Changes to a minibinder against a cupredoxin domain-containing protein

The starting design was a helical minibinder of 67 residues, modelled against a cupredoxin domain-containing protein from Salsipaludibacter albus. All structures and binding outcomes here were computed, not measured.

Target sequence: MRSSTVQLITLATVVALVACGDASPGAASTPDATSATPVATADSPTSEAAAVAIEAKALEWHYTPDAWTVAAGEAFTLEFNNAGGVEHDWTALKLEEDIEKLAEFEESKVLLEVAEVPSHESRTETFTIEEPGTYQVICTVSGHFNTGMAGTLTVE

Starting binder: SVMEFRRKLEEAYERAIREDTEEAFDEFFDVIRGNRSVHDMAEEAPEVYYLIVEYFEEVVRRWEAAQ

A model of the two together, with the target as the first chain:
């Protein structure tokens, strides 16, 4: 007699969140939260330029905006917001490695990326690109590039 | 309009599933390309939005199998 065992995916039980009021027993462990230093030196620190921020909002199936400009050799911060219902990524390809069909994509063409970002999550990443040029940005999730989920990162 | 977009998408979906050809897959992808009505559905009609995503996922499975 052969029976197909149905695999029951029984939910994981809700965490028994320890209503342990022990949220901070550590108050006793290290009162060394006294890193408040009045300041050993009055020398003014060199003012650091804030990294330029660019934003990308992913929604099925495009980026908004879909074009960005940053300065060569200067750090920039990408704020990636997946506002969509499926996973997306933001993958910049190396200079002169633009693709026209997803079949041309391969990992060796990747310059930098924000990894697959789940629905309704955000990521912030800081990058620096030295070589001026126009870089293709794509979403590598299957089928997304075919609908035109791509953009242009201009480094100048 | 949302109704016109949905009708076009459903027609392209049915063609893609029936014909299983690169042209039919490309037509389906082109209906989606640059259509901003999907944004509005995600908030205003989430059940329709999820149906569109299911159509997309099925076409992608068929398209990959045909590669």
């Amino acid at each position: 007699m052969r029976s197909s065992t149905v695999q029951l995916i029984t939910l994981a039980t809700v965490v028994a969140l320890v209503a342990c009021g022990d949220a901070s027993p550590g108050a006793a462990s290290t009162p060394d939260a006294t890193s408040a230093t009045p300041v050993a030196t009055a020398d003014s620190p060199t003012s650091e330029a804030a990294a330029v921020a660019i934003e990308a909002k992913a929604l099925e199936w495009h980026y908004t905006p879909d074009a960005w400009t940053v300065a060569a050799g200067e750090a920039f911060t990408l704020e990636f917001n997946n506002a969509g219902g499926v996973e997306h990524d933001w993958t910049a390809l190396k200079l002169e490695e633009d693709i026209e069909k997803l079949a041309e994509f391969e990992e060796s063409k990747v310059l930098l990326e924000v990894a697959e970002v789940p629905s309704h999550e955000s990521r912030t990443e800081t990058f620096t690109i030295e070589e001026p040029g126009t870089y293709q940005v794509i979403c590598t999730v299957s089928g997304h590039f075919n609908t035109g989920m791509a953009g242009t990162l201009t480094v100048e | 309009s949302v109704m016109e977009f949905r009708r076009k998408l459903e027609e392209a979906y049915e063609r893609a599933i029936r014909e299983d050809t690169e042209e039919a897959f490309d037509e389906f992808f082109d209906v989606i390309r640059g259509n901003r009505s999907v944004h509005d559905m995600a908030e205003e009609a989430p059940e329709v939005y999820y149906l569109i995503v299911e159509y997309f996922e099925e076409v992608v499975r068929r398209w990959e199998a045909a590669q």

The binder lay across target residues L59 to H62, G85, and S142 to T147. From its fourth helix, I52, V53 and F56 met target W61, while Y49 hydrogen-bonded to target E60 and the G85 backbone. Farther along, binder V60 and E64 reached target S142, and W63 rested on N146. Binder F29, I32 and R33 gathered around target T147, and V38 and H39 faced the L59 to H62 stretch.

The first variant was R33T+V60H. Binder R33, in a loop, had hydrogen-bonded to the backbone of target N146 and lain against T147, while V60 touched target S142. Predicted affinity was severely compromised. No reliable pose emerged. Threonine may have been too short, or histidine too bulky, but the effects could not be separated.

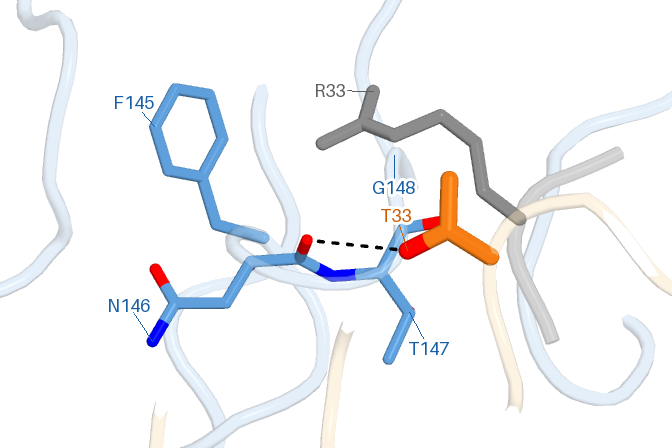
R33T near target N146 and T147, with the old side chain gray, the new one orange and target residues blue. These views use one predicted model apiece and draw its polar contacts as dashes; only those that persist from model to model count as bonds in the text.

F56V shrank a binder ring that had spanned target W61, G143, H144 and T147. The variant was predicted to bind about as strongly as the starting design, which was retained. Valine touched only W61, and the pose shifted. Binder I52 left W61, but A42 reached target L59, Y50 reached G85, and Y49 bonded to the E60 backbone, perhaps compensating.

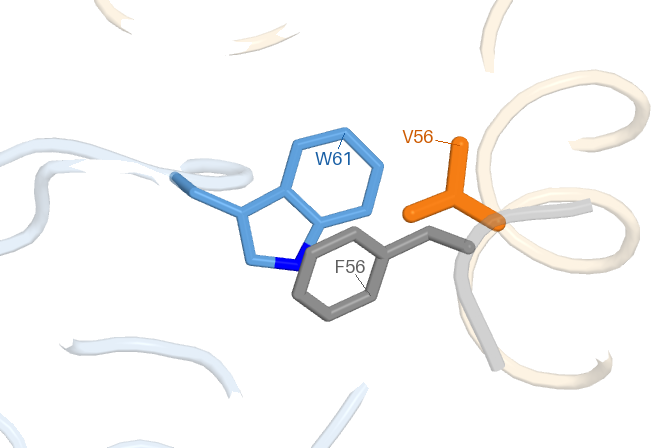
F56V beside target W61, with the old binder laid onto the new pose.

V38S replaced a third-helix valine that rested on target E60. Carrying V38S, the binder formed a predicted interaction that roughly matched that of the starting design, and the change was not kept. Serine made no lasting contact, and binder H39 lost target L59, suggesting that neither contact contributed much.

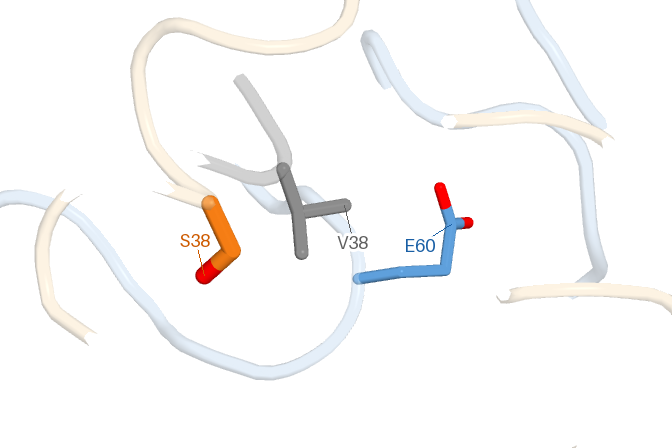
V38S beside target E60.

F56N put a small amide in place of the binder ring lying between target W61 and H144. The variant lost predicted affinity and was dropped. It could not be placed with confidence. Unlike valine, asparagine is polar, and it probably made a poor partner for the tryptophan.

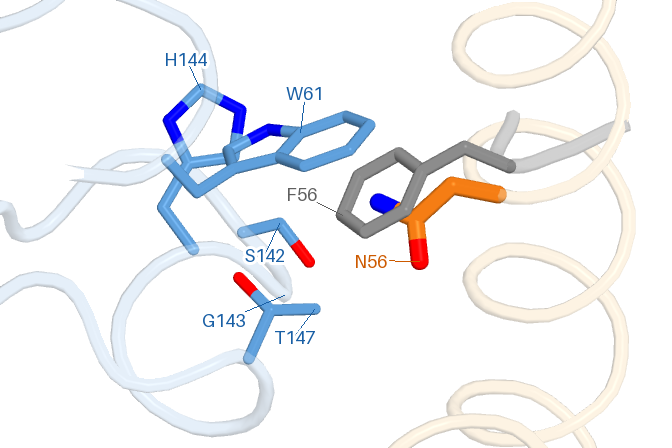
F56N among target W61, G143, H144 and T147.

In H39D+W63Y, the outgoing binder histidine had touched target L59 and H62, and the tryptophan had rested on target N146. Predicted affinity improved, and this became the best design so far. D39 still touched L59 and now hydrogen-bonded to H62, Y63 hydrogen-bonded to N146, and binder V60 reached target G143. A carboxylate and a hydroxyl plausibly suited these polar partners, though neither change was tested alone.

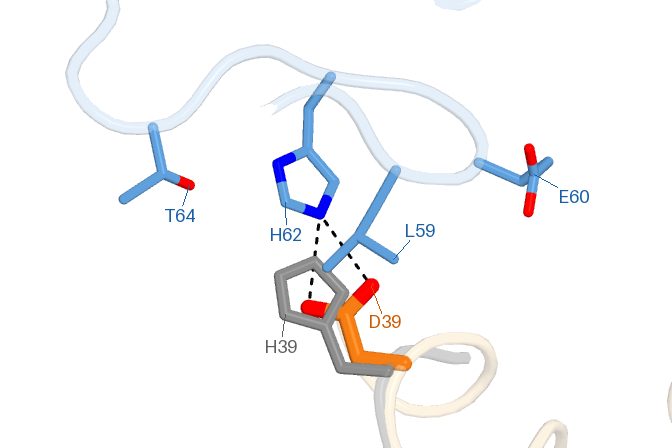
H39D near target L59 and H62.

F56G removed the binder side chain that covered target W61, G143, H144 and T147. The variant was predicted to bind far less strongly than the best design so far. No dependable pose was found. Glycine offers no side chain to bury and tends to loosen helices, and either could account for the result.

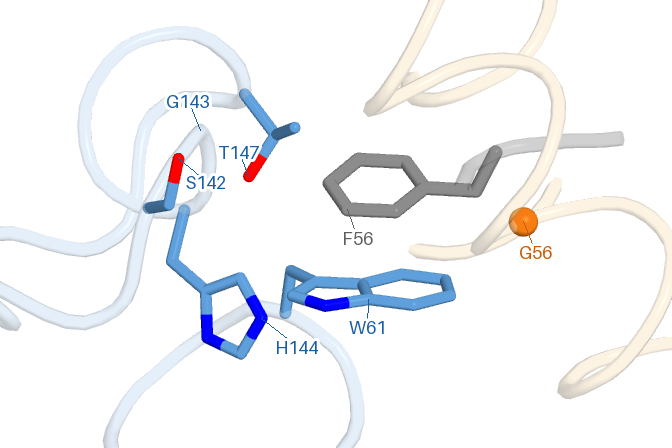
F56G among target W61, G143, H144 and T147.

R33Q replaced the binder arginine that bonded to the target N146 backbone and, in this design, touched T147 and G148. With glutamine there, the modelled interaction was weaker than that of the best design so far. Q33 still touched T147 and G148, but the hydrogen bond vanished, as did a contact between binder R36 and target H62. Arginine's reach and hydrogen-bond donors probably mattered.

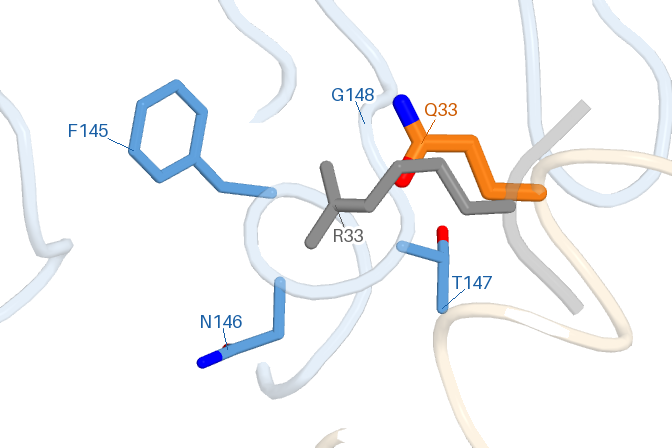
R33Q near target N146, T147 and G148.

E64K reversed the charge of a fourth-helix residue that hydrogen-bonded to target S142. The variant lost affinity in the prediction. Lysine only grazed S142. It cannot accept a hydrogen bond from the serine as glutamate can, and its positive charge may also have been unwelcome.

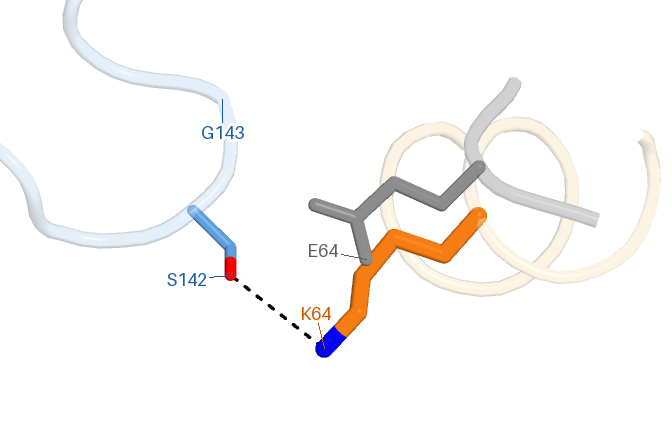
E64K near target S142 and G143.

E22V altered a second-helix residue that had no lasting contact with the target. Predicted affinity was compromised. Valine made no such contact either, so the interface did not explain the loss. Its lower preference for helices was one possible cause.

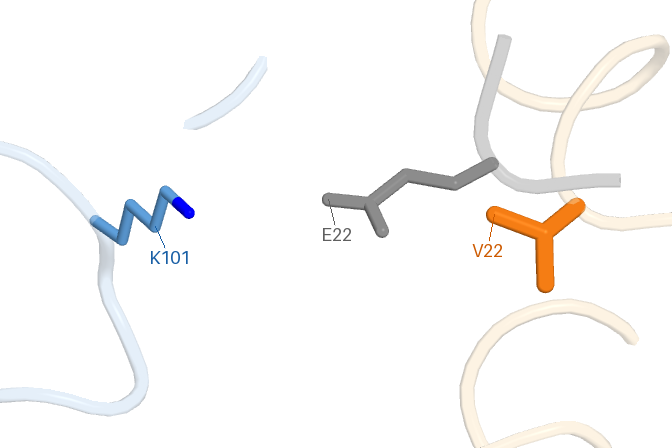
E22V with target K101.

F56Q+Y63P changed both the binder ring against target W61 and the tyrosine bonded to target N146. Binding was predicted to be much weaker than for the best design so far. The complex had no trustworthy pose. Glutamine brought polarity to a hydrophobic contact and proline could have disrupted the fourth helix, so either might have been responsible.

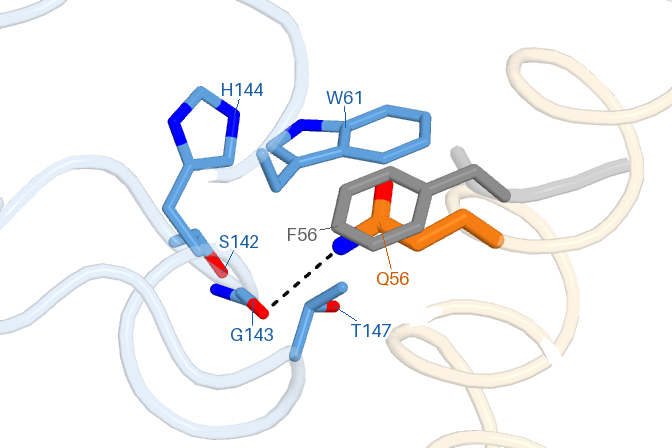
F56Q among target W61, G143, H144 and T147.

I52A trimmed a fourth-helix side chain that leaned on target W61. Carrying I52A, the binder formed a computed interaction about equal to that of the best design so far, which stayed in place. Alanine scarcely reached W61. Neighbouring binder residues may have covered the tryptophan well enough without it.

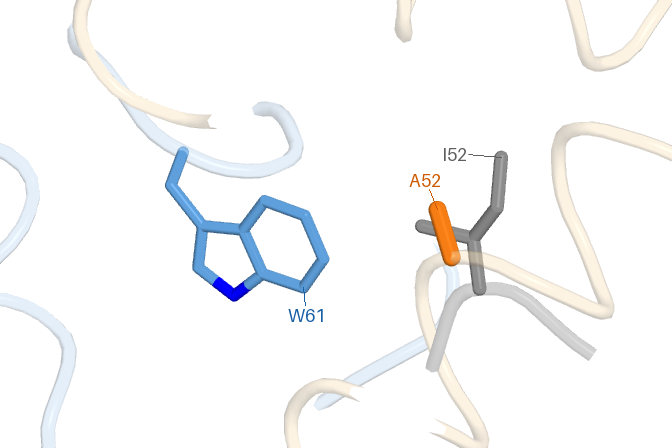
I52A beside target W61.

R36M+I52V replaced a binder loop arginine touching target H62, along with the isoleucine against target W61. The variant lost predicted affinity. M36 made no persistent contact, while V52 still met W61. Binder Y49 lost its bond to the target G85 backbone, and V53 came off W61. The earlier tolerance of alanine at 52 cast suspicion on R36M, although valine could have had its own effect.

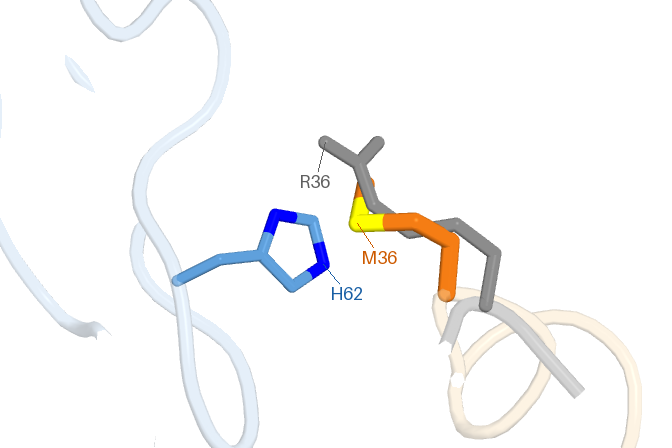
R36M near target H62, with the old binder laid onto the new pose.

R33Y+Y49K changed the binder arginine bonded to the target N146 backbone and the tyrosine bonded to target E60 and the G85 backbone. Predicted affinity was heavily compromised. No convincing pose remained. Lysine might have paired with E60, but replacing hydrogen-bonding residues on both sides of the site apparently cost too much. The share of each change was unknown.

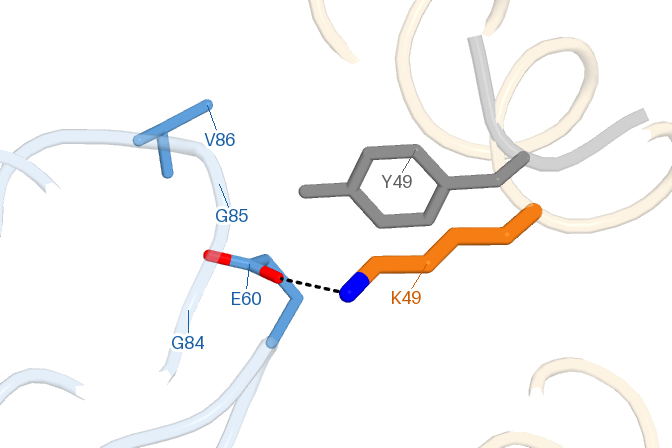
Y49K near target E60, G85 and V86.

G34E added an acidic side chain to a binder loop glycine that only brushed target T147. The variant was predicted to bind much less strongly than the best design so far. E34 found no steady partner, and binder R36 lost target H62. Glycine permits backbone angles that other residues resist, so the loop holding R33 and R36 may have been strained.

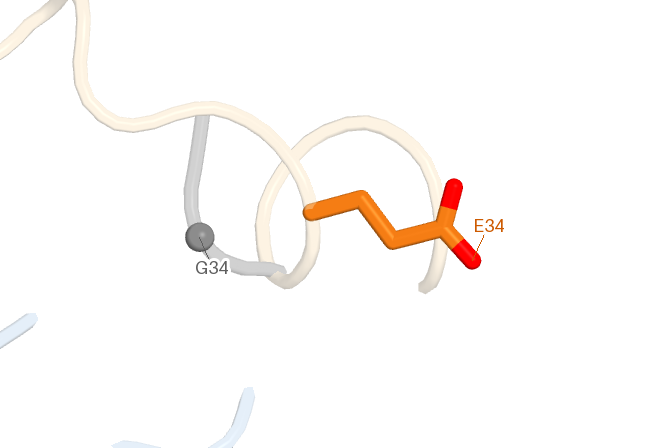
G34E, with no target residue close enough to be drawn.

V53L lengthened a fourth-helix side chain resting on target W61. With leucine there, the predicted interaction was stronger, and the variant became the best design so far, with D39 and Y63 retained. L53 kept the W61 contact and also reached target V86. The extra carbon likely let it bridge these hydrophobic residues, and leucine also suits a helix better than valine.

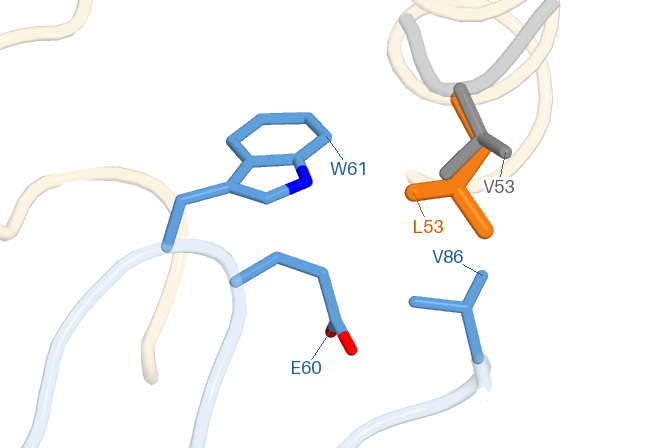
V53L near target W61 and V86.

L53T+F56Y put hydroxyl-bearing residues in place of the binder leucine on target W61 and V86 and the phenylalanine on target W61, G143, H144 and T147. The variant lost a great deal of predicted affinity. Its pose could not be settled. Threonine is shorter and more polar than leucine, and the tyrosine hydroxyl may have lacked room, but neither was isolated.

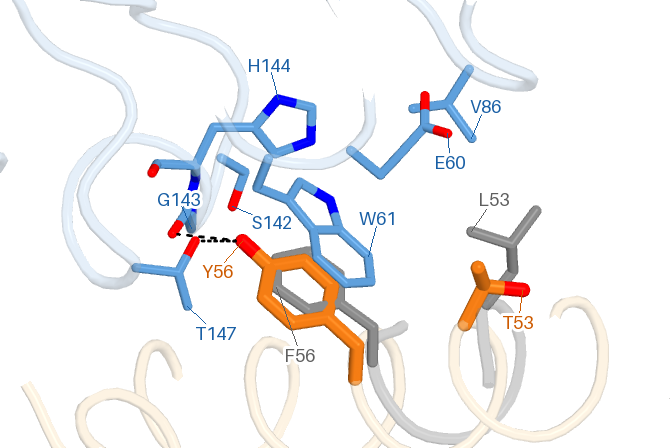
L53T+F56Y near target W61, V86, H144 and T147.

G34K placed a long, basic side chain at the binder loop glycine bordering target T147. Predicted affinity was compromised. Lysine made no lasting target contact. Since both charges had now fared poorly here, the loss of glycine's backbone freedom seemed the likelier shared cause.

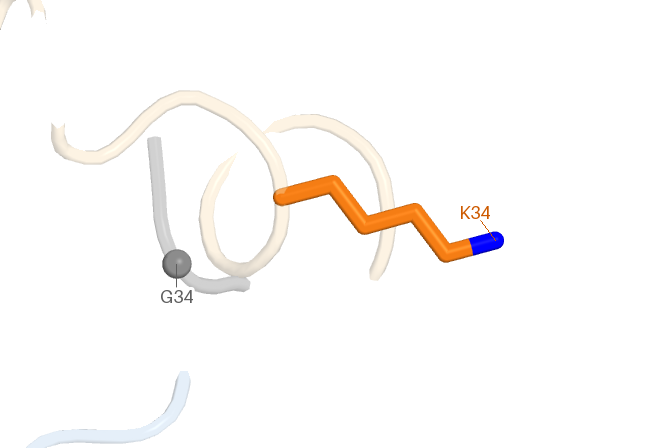
G34K, with the old binder laid onto the new pose and no target residue close enough to be drawn.

V38L+E64L replaced a binder valine that by now only skimmed target E60, and the glutamate bonded to target S142. The variant was predicted to bind about as strongly as the best design so far and was not adopted. L38 reached target W61, while L64 hardly met S142. The new packing may have offset the lost hydrogen bond, or that bond may have mattered less than avoiding lysine at 64.

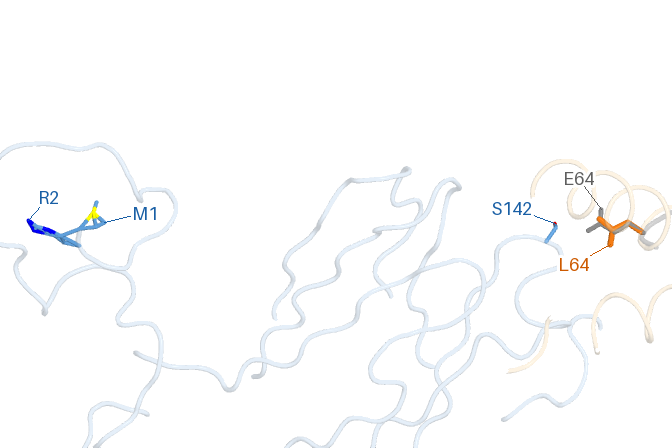
E64L near target S142, M1 and R2.

The best design overall carried H39D+V53L+W63Y. It was predicted to bind far better than the starting design, and its interface was modelled with confidence.

Final binder: SVMEFRRKLEEAYERAIREDTEEAFDEFFDVIRGNRSVDDMAEEAPEVYYLILEYFEEVVRRYEAAQ

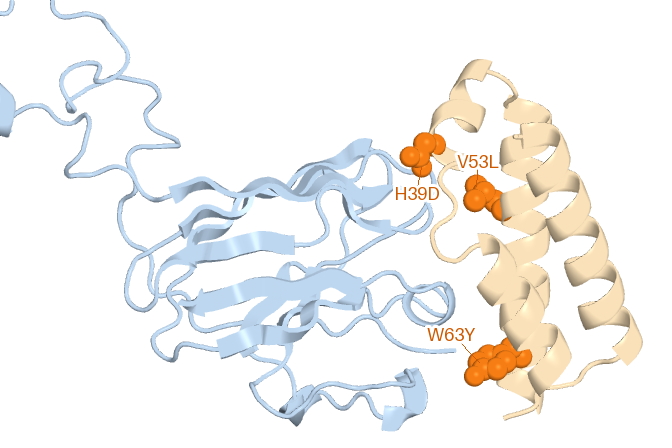
The whole final complex, with the target pale blue, the binder pale orange and the side chains that differ from the start as orange spheres.

For this target, the predictions favored hydrophobic cover for W61, surrounded by hydrogen bonds. Binder position 53 did best with leucine, which also reached target V86. Position 56 needed a nonpolar side chain, either phenylalanine spanning target W61 to T147 or valine in a shifted pose. Binder F29 and I32 covered target T147 but were never varied, while positions 38 and 52 tolerated smaller residues.

Around that core, the predictions favored binder R33 for the backbone of target N146, and D39 and Y63, as a pair, for target H62 and N146. Binder E64 bonded to target S142. Binder Y49, bonded to target E60 and G85, and R36, against target H62, seemed worth keeping, though each was changed only alongside another residue. The models argued against asparagine or glycine at binder position 56, glutamine at 33, lysine at 64, valine at 22, and charged replacements for the loop glycine at 34.